# Side-chain replacements in a minibinder against a GNAT acetyltransferase

The target was a GNAT family acetyltransferase from Anaerofustis stercorihominis.

Target sequence: MEIVKADINDFEIVKNITHDTIREVYPRYYSKGAVDFFLSHHSVNNIKEDLHNNRVYLIKENDEYIATVTINDNAINRFFVLPHFQGMGYGSRILDIIEKKILDKFETVSIDASFPAVSLYLKREYKYTSYHKLKTDNGDYLCYSEMELERS

Starting binder: MTKEELEELKEEIRRIAKEYGAEEVEVKEVNEDGLTVIVKFKNGELPPEMSANVSNPEFVKDFLKLLRTILKLLKEQQ

Modelled complex:
Amino acid sequence: MEIVKADINDFEIVKNITHDTIREVYPRYYSKGAVDFFLSHHSVNNIKEDLHNNRVYLIKENDEYIATVTINDNAINRFFVLPHFQGMGYGSRILDIIEKKILDKFETVSIDASFPAVSLYLKREYKYTSYHKLKTDNGDYLCYSEMELERS
Amino acid sequence: MTKEELEELKEEIRRIAKEYGAEEVEVKEVNEDGLTVIVKFKNGELPPEMSANVSNPEFVKDFLKLLRTILKLLKEQQ
């Protein structure tokens, strides 16, 4: 497993990992309006901006890109492992490296956790720090929270 | 899923949420997209609520397991 810096030439790879994972996994836990919100939040323009600012990484395993992570200061803004590679420990191994990298320079690691990922972060001792409530097209609310890990 | 199965699922979600300290549970049917579940906690707690959708009977067991895990971990952190 190798973590490599992505550049603008990797845009399609980063986009596909992000959007394919959302489209496959999130409908299990979110209404269509909420899934559409997550796709628009991880827009083409936002991904390109992060690439231009040298914030984006790809994870390579056996000559295949299996995950992406975006890091902005102490924040993990976009972290996805392709569905086929989920449940194999890659997410935890990637977080071990990224958390250490961030905590070498910052007192905390910040992340926005989707519902299916909340338990992973709670087990890693992240705590909720902020709460956001959005009204979806169906009239339902999507609640999401920011979480933070402190160096102990 | 049948109407009877749906009502049993709703009651199971309410039972799990209240076991782990939820103040209120709202379960709404969303056309063919399944159920939206909103779990509300006491004022001043974080998160003050959670929402999720159970879109397909195939995923009901996974959803319930995840919901229980999250709620247990939140309670242990309090």

All structures and binding effects here were computed rather than measured, and they may be mistaken.

## Helix 2 and the approach to strand 3

The first variant put glutamine in place of the binder's Glu49, lysine in place of Leu73 and valine in place of Leu74. Glu49, on strand 3, had formed a salt bridge with target Lys133 and touched Tyr131 and Cys143. Both leucines, on helix 2, had met target Leu122, with Leu73 also reaching Ser119 and Lys123, and Leu74 reaching Tyr128. The variant was predicted to underperform the reference, meaning the best design so far, here the starting one. No reliable binding position emerged. Losing a charge pair or nonpolar contact could each have hurt, but the effects were not separable.

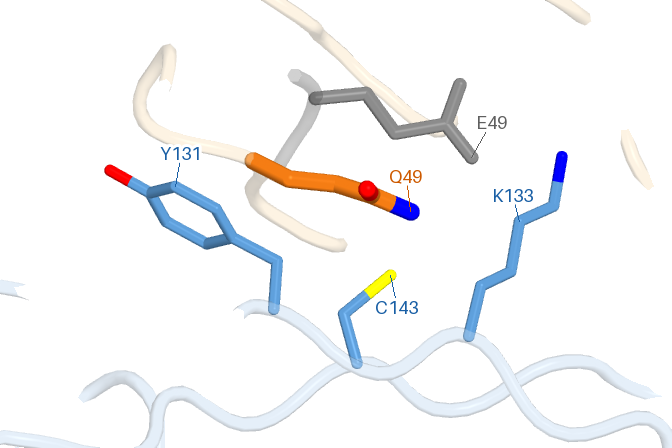
Glutamine in place of Glu49 near target Tyr131, Lys133 and Cys143, with the old side chain gray, the new one orange and target residues blue. Only one of the repeated predictions is pictured each time, with dashes for its possible hydrogen bonds; the text goes by what most predictions agree on, which may be fewer bonds.

Next came leucine in place of Ile70, a helix 2 residue resting against target Phe115 and Val118. This destabilized the modelled complex. Leucine kept both partners, and binder Asn53 gained a hydrogen bond, but Leu46 lost target Tyr128 and Glu49 lost target Tyr131. The different branching may have altered how the helix sat.

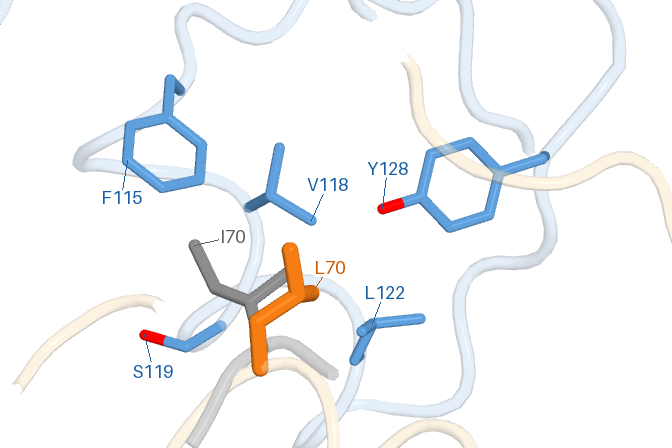
Leucine in place of Ile70, with target Phe115, Val118, Ser119, Leu122 and Tyr128.

With tyrosine in place of Phe59, which lay against target Arg28 from helix 2, predicted binding persisted essentially unchanged. The new ring still met Arg28, so the hydroxyl apparently added little. The reference stayed.

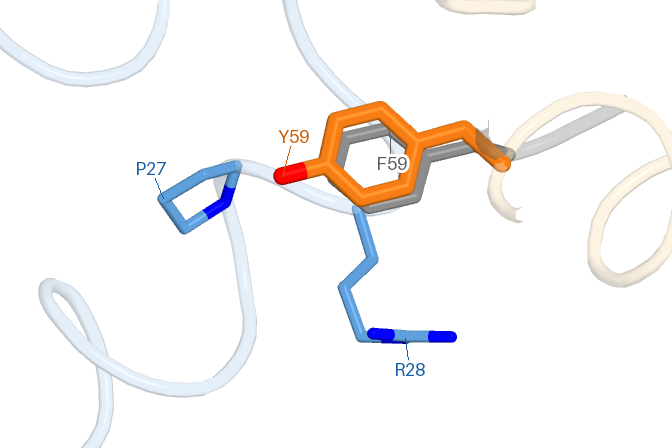
Tyrosine in place of Phe59 by target Pro27 and Arg28, with the old binder overlaid on the new pose.

Tyrosine was also tried in place of Leu46, a loop residue touching target Tyr128 and Thr129. Against the reference, the predicted outcome was a wash. The ring kept Tyr128 and exchanged Thr129 for Tyr131, plausibly an even trade, and was not carried forward.

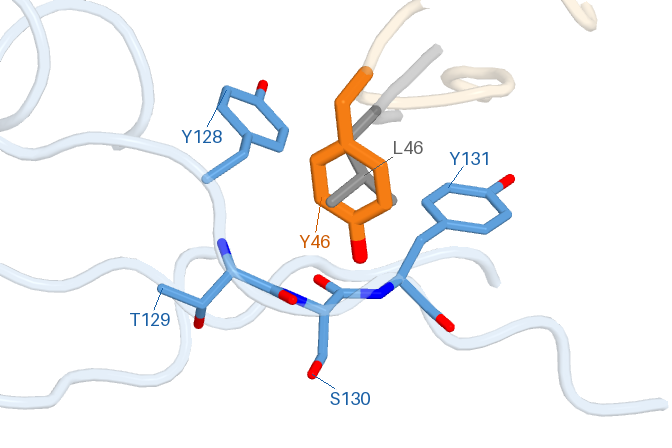
Tyrosine in place of Leu46 beside target Tyr128, Thr129, Ser130 and Tyr131.

## Strands 1 and 2 and the end of helix 2

Another variant had glutamate in place of Gly34, which had made no lasting target contact from strand 2. It was predicted to outperform the reference and became the new one. Glu34 lay against target Asp140 and Tyr141 and hydrogen bonded to the Tyr141 backbone, while binder Leu46, Asn53 and Asp62 also gained contacts. Those additions seem to have outweighed any repulsion from the like-charged Asp140.

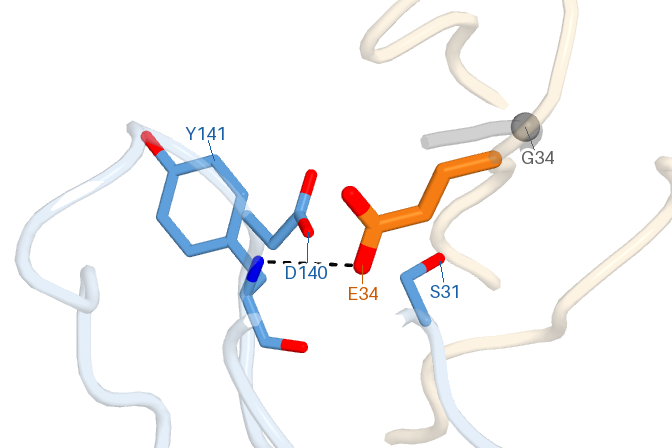
Glutamate in place of Gly34 near target Ser31, Asp140 and Tyr141, with the old binder overlaid on the new pose.

Methionine in place of Ala52 was then combined with proline in place of Leu73 and glutamate in place of Gln77. Ala52, on strand 3, had grazed target Tyr29. Leu73 had covered target Ser119, Leu122 and Lys123, and Gln77 had hydrogen bonded to the Leu122 backbone. The set strongly destabilized the predicted complex. The binder shifted: Met52 brushed target Arg28, Pro73 met Tyr128, Glu77 had no stable partner, and binder Ser51 and Asn53 lost hydrogen bonds. Proline disrupts helices, making it a suspect, though it was not tested alone.

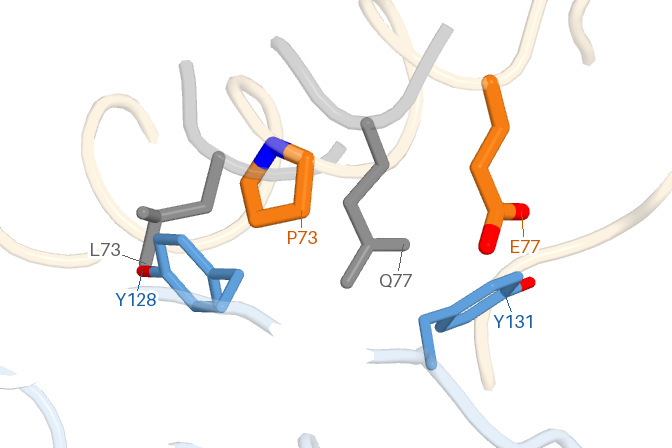
Proline in place of Leu73 and glutamate in place of Gln77, with target Tyr128 and Tyr131 and the old binder overlaid on the new pose.

The following variant had serine in place of Asn31, arginine in place of Asn56 and alanine in place of Leu73. Asn31, on strand 1, had only skimmed target Asp140, the loop residue Asn56 had no consistent contact, and Leu73 had spanned target Ser119, Leu122 and Lys123. Predicted binding improved, and all three replacements entered the reference.

Neither the new serine nor the arginine held onto the target, and Ala73 kept only Leu122. Binder Leu66 gained target Val118, Thr69 gained Ser119, and Glu34 hydrogen bonded to the target's Ser31, although Leu46, Phe63 and Leu66 each lost an interaction. A smaller residue at 73 may have let the helix settle differently, but no single replacement could be credited.

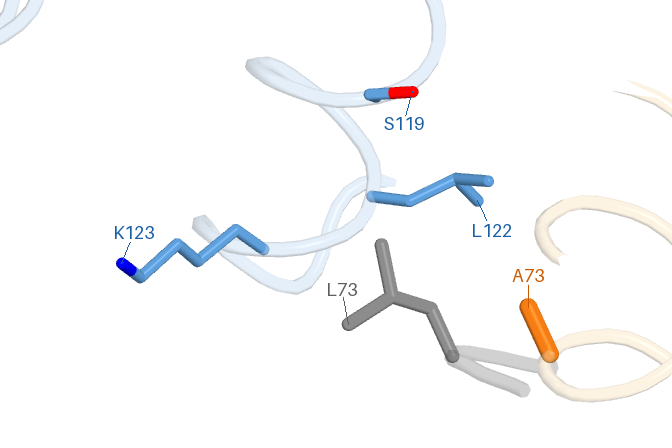
Alanine in place of Leu73, with target Ser119, Leu122 and Lys123.

## Strand 3 and its neighbors

Leucine went in place of Ser51, which had hydrogen bonded to the backbone of target Tyr141 and touched that residue and Cys143. Compared with the reference, the predicted outcome was a large loss. Leucine reached more residues, adding target Phe115 and Leu142, but could not make the hydrogen bond. Binder Glu34, Thr36 and Leu46 lost contacts too. The site appeared to need a small polar group more than added nonpolar surface.

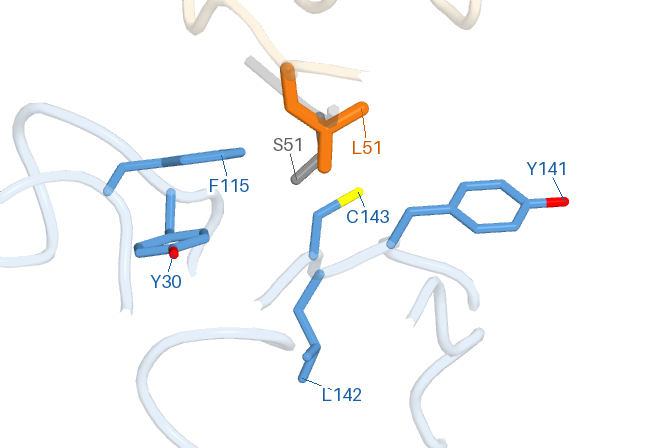
Leucine in place of Ser51 among target Tyr30, Phe115, Tyr141, Leu142 and Cys143.

On helix 2, asparagine was put in place of Thr69, which had leaned on target Ser119. This variant was predicted to fall short of the reference. Asn69 hardly reached Ser119, and binder Leu46 and Ser51 lost target Tyr131 and Cys143, respectively. Threonine's compact, branched shape may have fitted better.

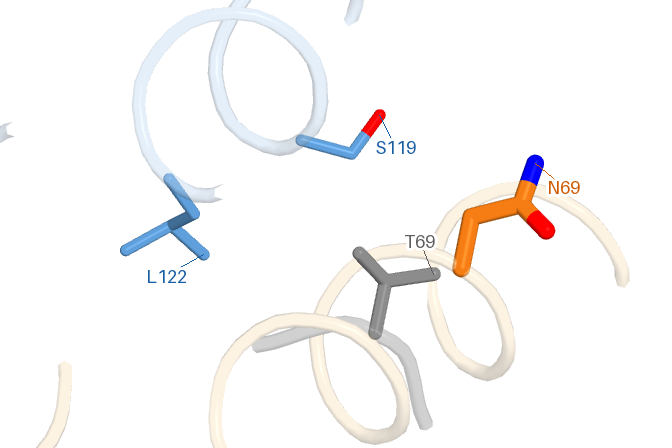
Asparagine in place of Thr69 near target Ser119 and Leu122.

One variant combined lysine in place of Ser51, glycine in place of Asn53 and serine in place of Ala73. Ser51 had bonded to the target's Tyr141 backbone, and Ala73 had touched Leu122. Asn53 had hydrogen bonded to the backbone of target Pro27 and Tyr30, paired its own backbone with Tyr29, and contacted Tyr30 and Ser31. The set was predicted to destabilize the complex severely. No dependable pose was found. Removing two hydrogen-bonding side chains from one strand was a likely cause, though their shares were unknown.

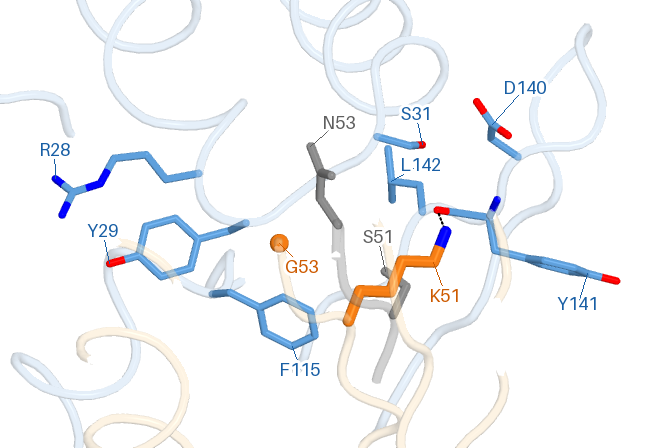
Lysine in place of Ser51 and glycine in place of Asn53, with target Arg28, Tyr29, Ser31, Phe115, Asp140, Tyr141 and Leu142.

Glutamine in place of Val30 came together with valine in place of Met50 and leucine in place of Ala52. Val30, on strand 1, had touched target Tyr141, while on strand 3 Met50 had met Phe115 and Ala52 had grazed Tyr29. Predicted binding deteriorated sharply. Gln30 and Val50 kept their partners and Leu52 found none, but the binder moved. Helix 2 gained contacts as Ser51 lost its hydrogen bond and Thr36 left target Tyr141. The reshaped strands may have sat poorly, with no one replacement clearly responsible.

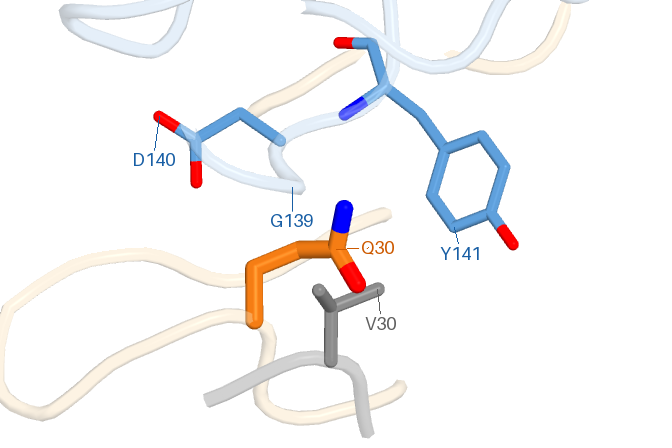
Glutamine in place of Val30 near target Gly139, Asp140 and Tyr141.

## Around the target's Pro27 to Ser31 stretch and Phe115

Proline was tried in place of Phe59, whose ring now lay against target Pro27 and Arg28. Relative to the reference, the computed outcome was a heavy loss. The binder had no convincing placement. Since tyrosine had been tolerated, the missing ring, a distorted helix or both could explain it.

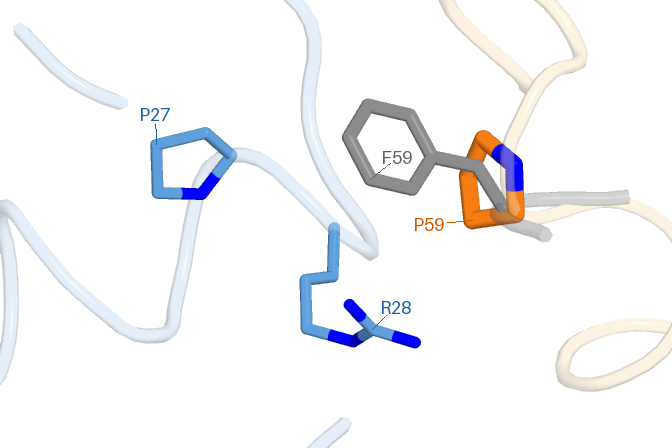
Proline in place of Phe59 by target Pro27 and Arg28, with the variant overlaid on the earlier design's pose.

A variant with asparagine in place of Met50, which had nestled against target Phe115, was predicted to perform far below the reference. Asn50 still touched that ring, but a short polar amide is probably a poor substitute for methionine's flexible nonpolar chain. Despite some gains elsewhere, binder Glu34 lost its bond to target Ser31, Pro48 lost Tyr131 and Ser51 lost Cys143.

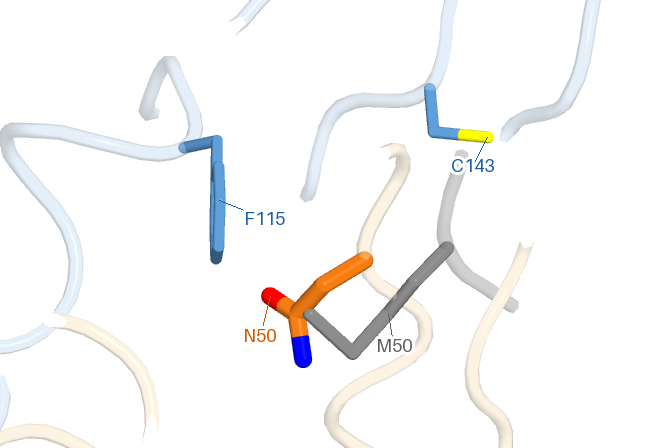
Asparagine in place of Met50, with target Phe115 and Cys143.

Isoleucine was put in place of Asn53, the residue hydrogen bonded to the backbone of target Pro27, Tyr29 and Tyr30. This greatly destabilized the modelled complex. Ile53 still touched target Tyr30 and Ser31, but the hydrogen bonds vanished, and binder Glu34 and Thr36 lost contacts. Similar bulk apparently could not stand in for the amide.

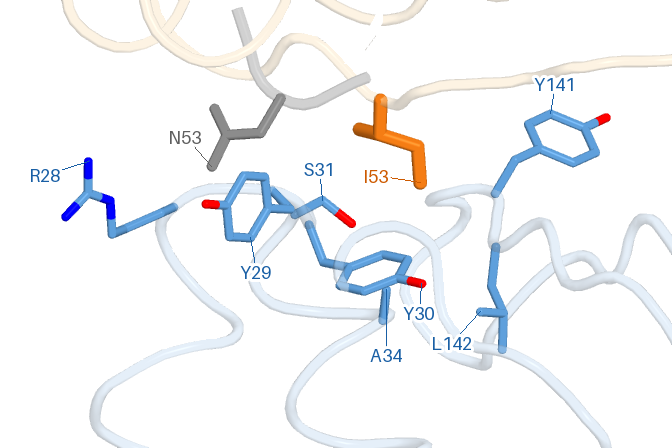
Isoleucine in place of Asn53, with target Arg28, Tyr29, Tyr30, Ser31, Ala34, Tyr141 and Leu142.

## Position 34 and the surrounding polar contacts

Glutamine in place of Glu34 was joined by leucine in place of Asn53 and proline in place of Gln77. Glu34 had hydrogen bonded to target Ser31 and the Tyr141 backbone, Asn53 had held the backbone around Tyr30, and Gln77 had touched Lys127. Binding was predicted to deteriorate greatly. In a displaced pose, Gln34 only brushed target Pro27, Tyr30 and Ser31, Leu53 met Arg28, and Pro77 made no lasting contact. Losing Asn53 might have been enough, so this said little about glutamine at 34.

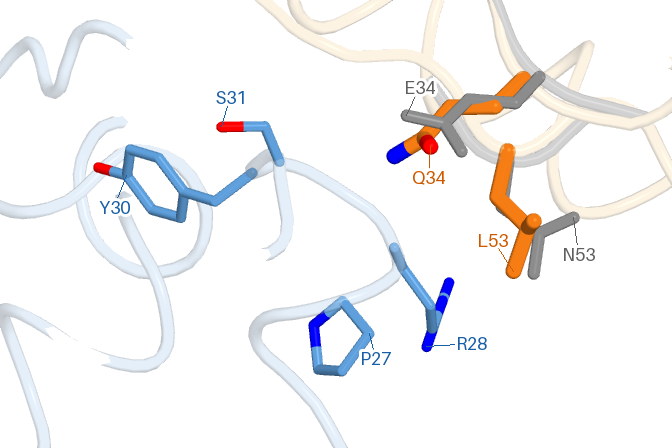
Leucine in place of Asn53 and glutamine in place of Glu34 near target Pro27, Arg28, Tyr30 and Ser31, with the old binder overlaid on the new pose.

Lysine was tested in place of Glu34, which sat close to the negative target Asp140 while bonding to Ser31 and Tyr141. Against the reference, the predicted outcome was a large loss. Lys34 formed no salt bridge with Asp140 and instead bonded to the target's Pro27 backbone. Binder Val30 and Thr36 lost target Tyr141, and Ser51 lost its hydrogen bond there. Glutamate's particular hydrogen bonds seem to have mattered more than charge complementarity.

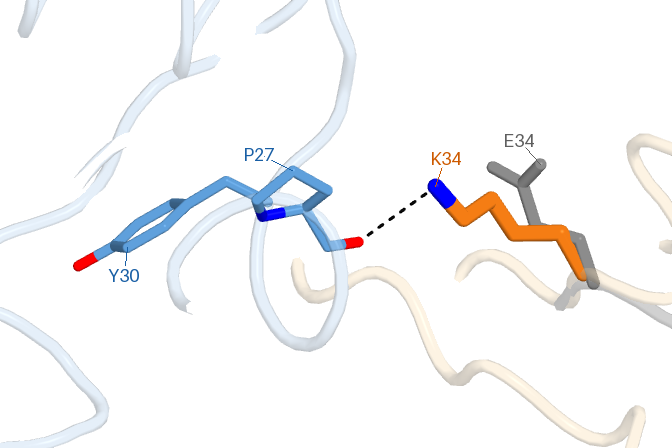
Lysine in place of Glu34 near target Pro27 and Tyr30, with the old binder overlaid on the new pose.

## What the target wants from a binder

The best design carried serine in place of Asn31, glutamate in place of Gly34, arginine in place of Asn56 and alanine in place of Leu73. It was predicted to bind far better than the starting design, with a confidently modelled interface.

Final binder: MTKEELEELKEEIRRIAKEYGAEEVEVKEVSEDELTVIVKFKNGELPPEMSANVSRPEFVKDFLKLLRTILKALKEQQ

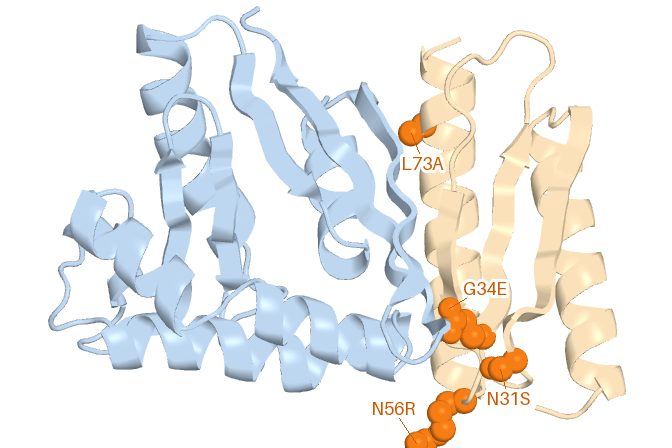
The final complex, with the target pale blue, the binder pale orange and side chains that differ from the start as orange spheres.

The predictions favored a polar center: glutamate at binder position 34 and a small hydroxyl at 51, both engaging the target's Tyr141 backbone, and asparagine at 53 holding the backbone from Pro27 to Tyr30. Around it they favored methionine at 50 against target Phe115, an aromatic ring at 59 against Pro27 and Arg28, and threonine at 69 and isoleucine at 70 along the target helix bearing Val118 and Ser119. Position 46 accepted leucine or tyrosine, and alanine sufficed at 73. Binder Glu49 and Asp62 formed salt bridges with target Lys133 and Arg28, though neither was tested alone.

The predictions argued against nonpolar replacements at 51 or 53, a short polar residue at 50, proline in helix 2, and lysine at 34, however attractive the nearby target Asp140 made it look.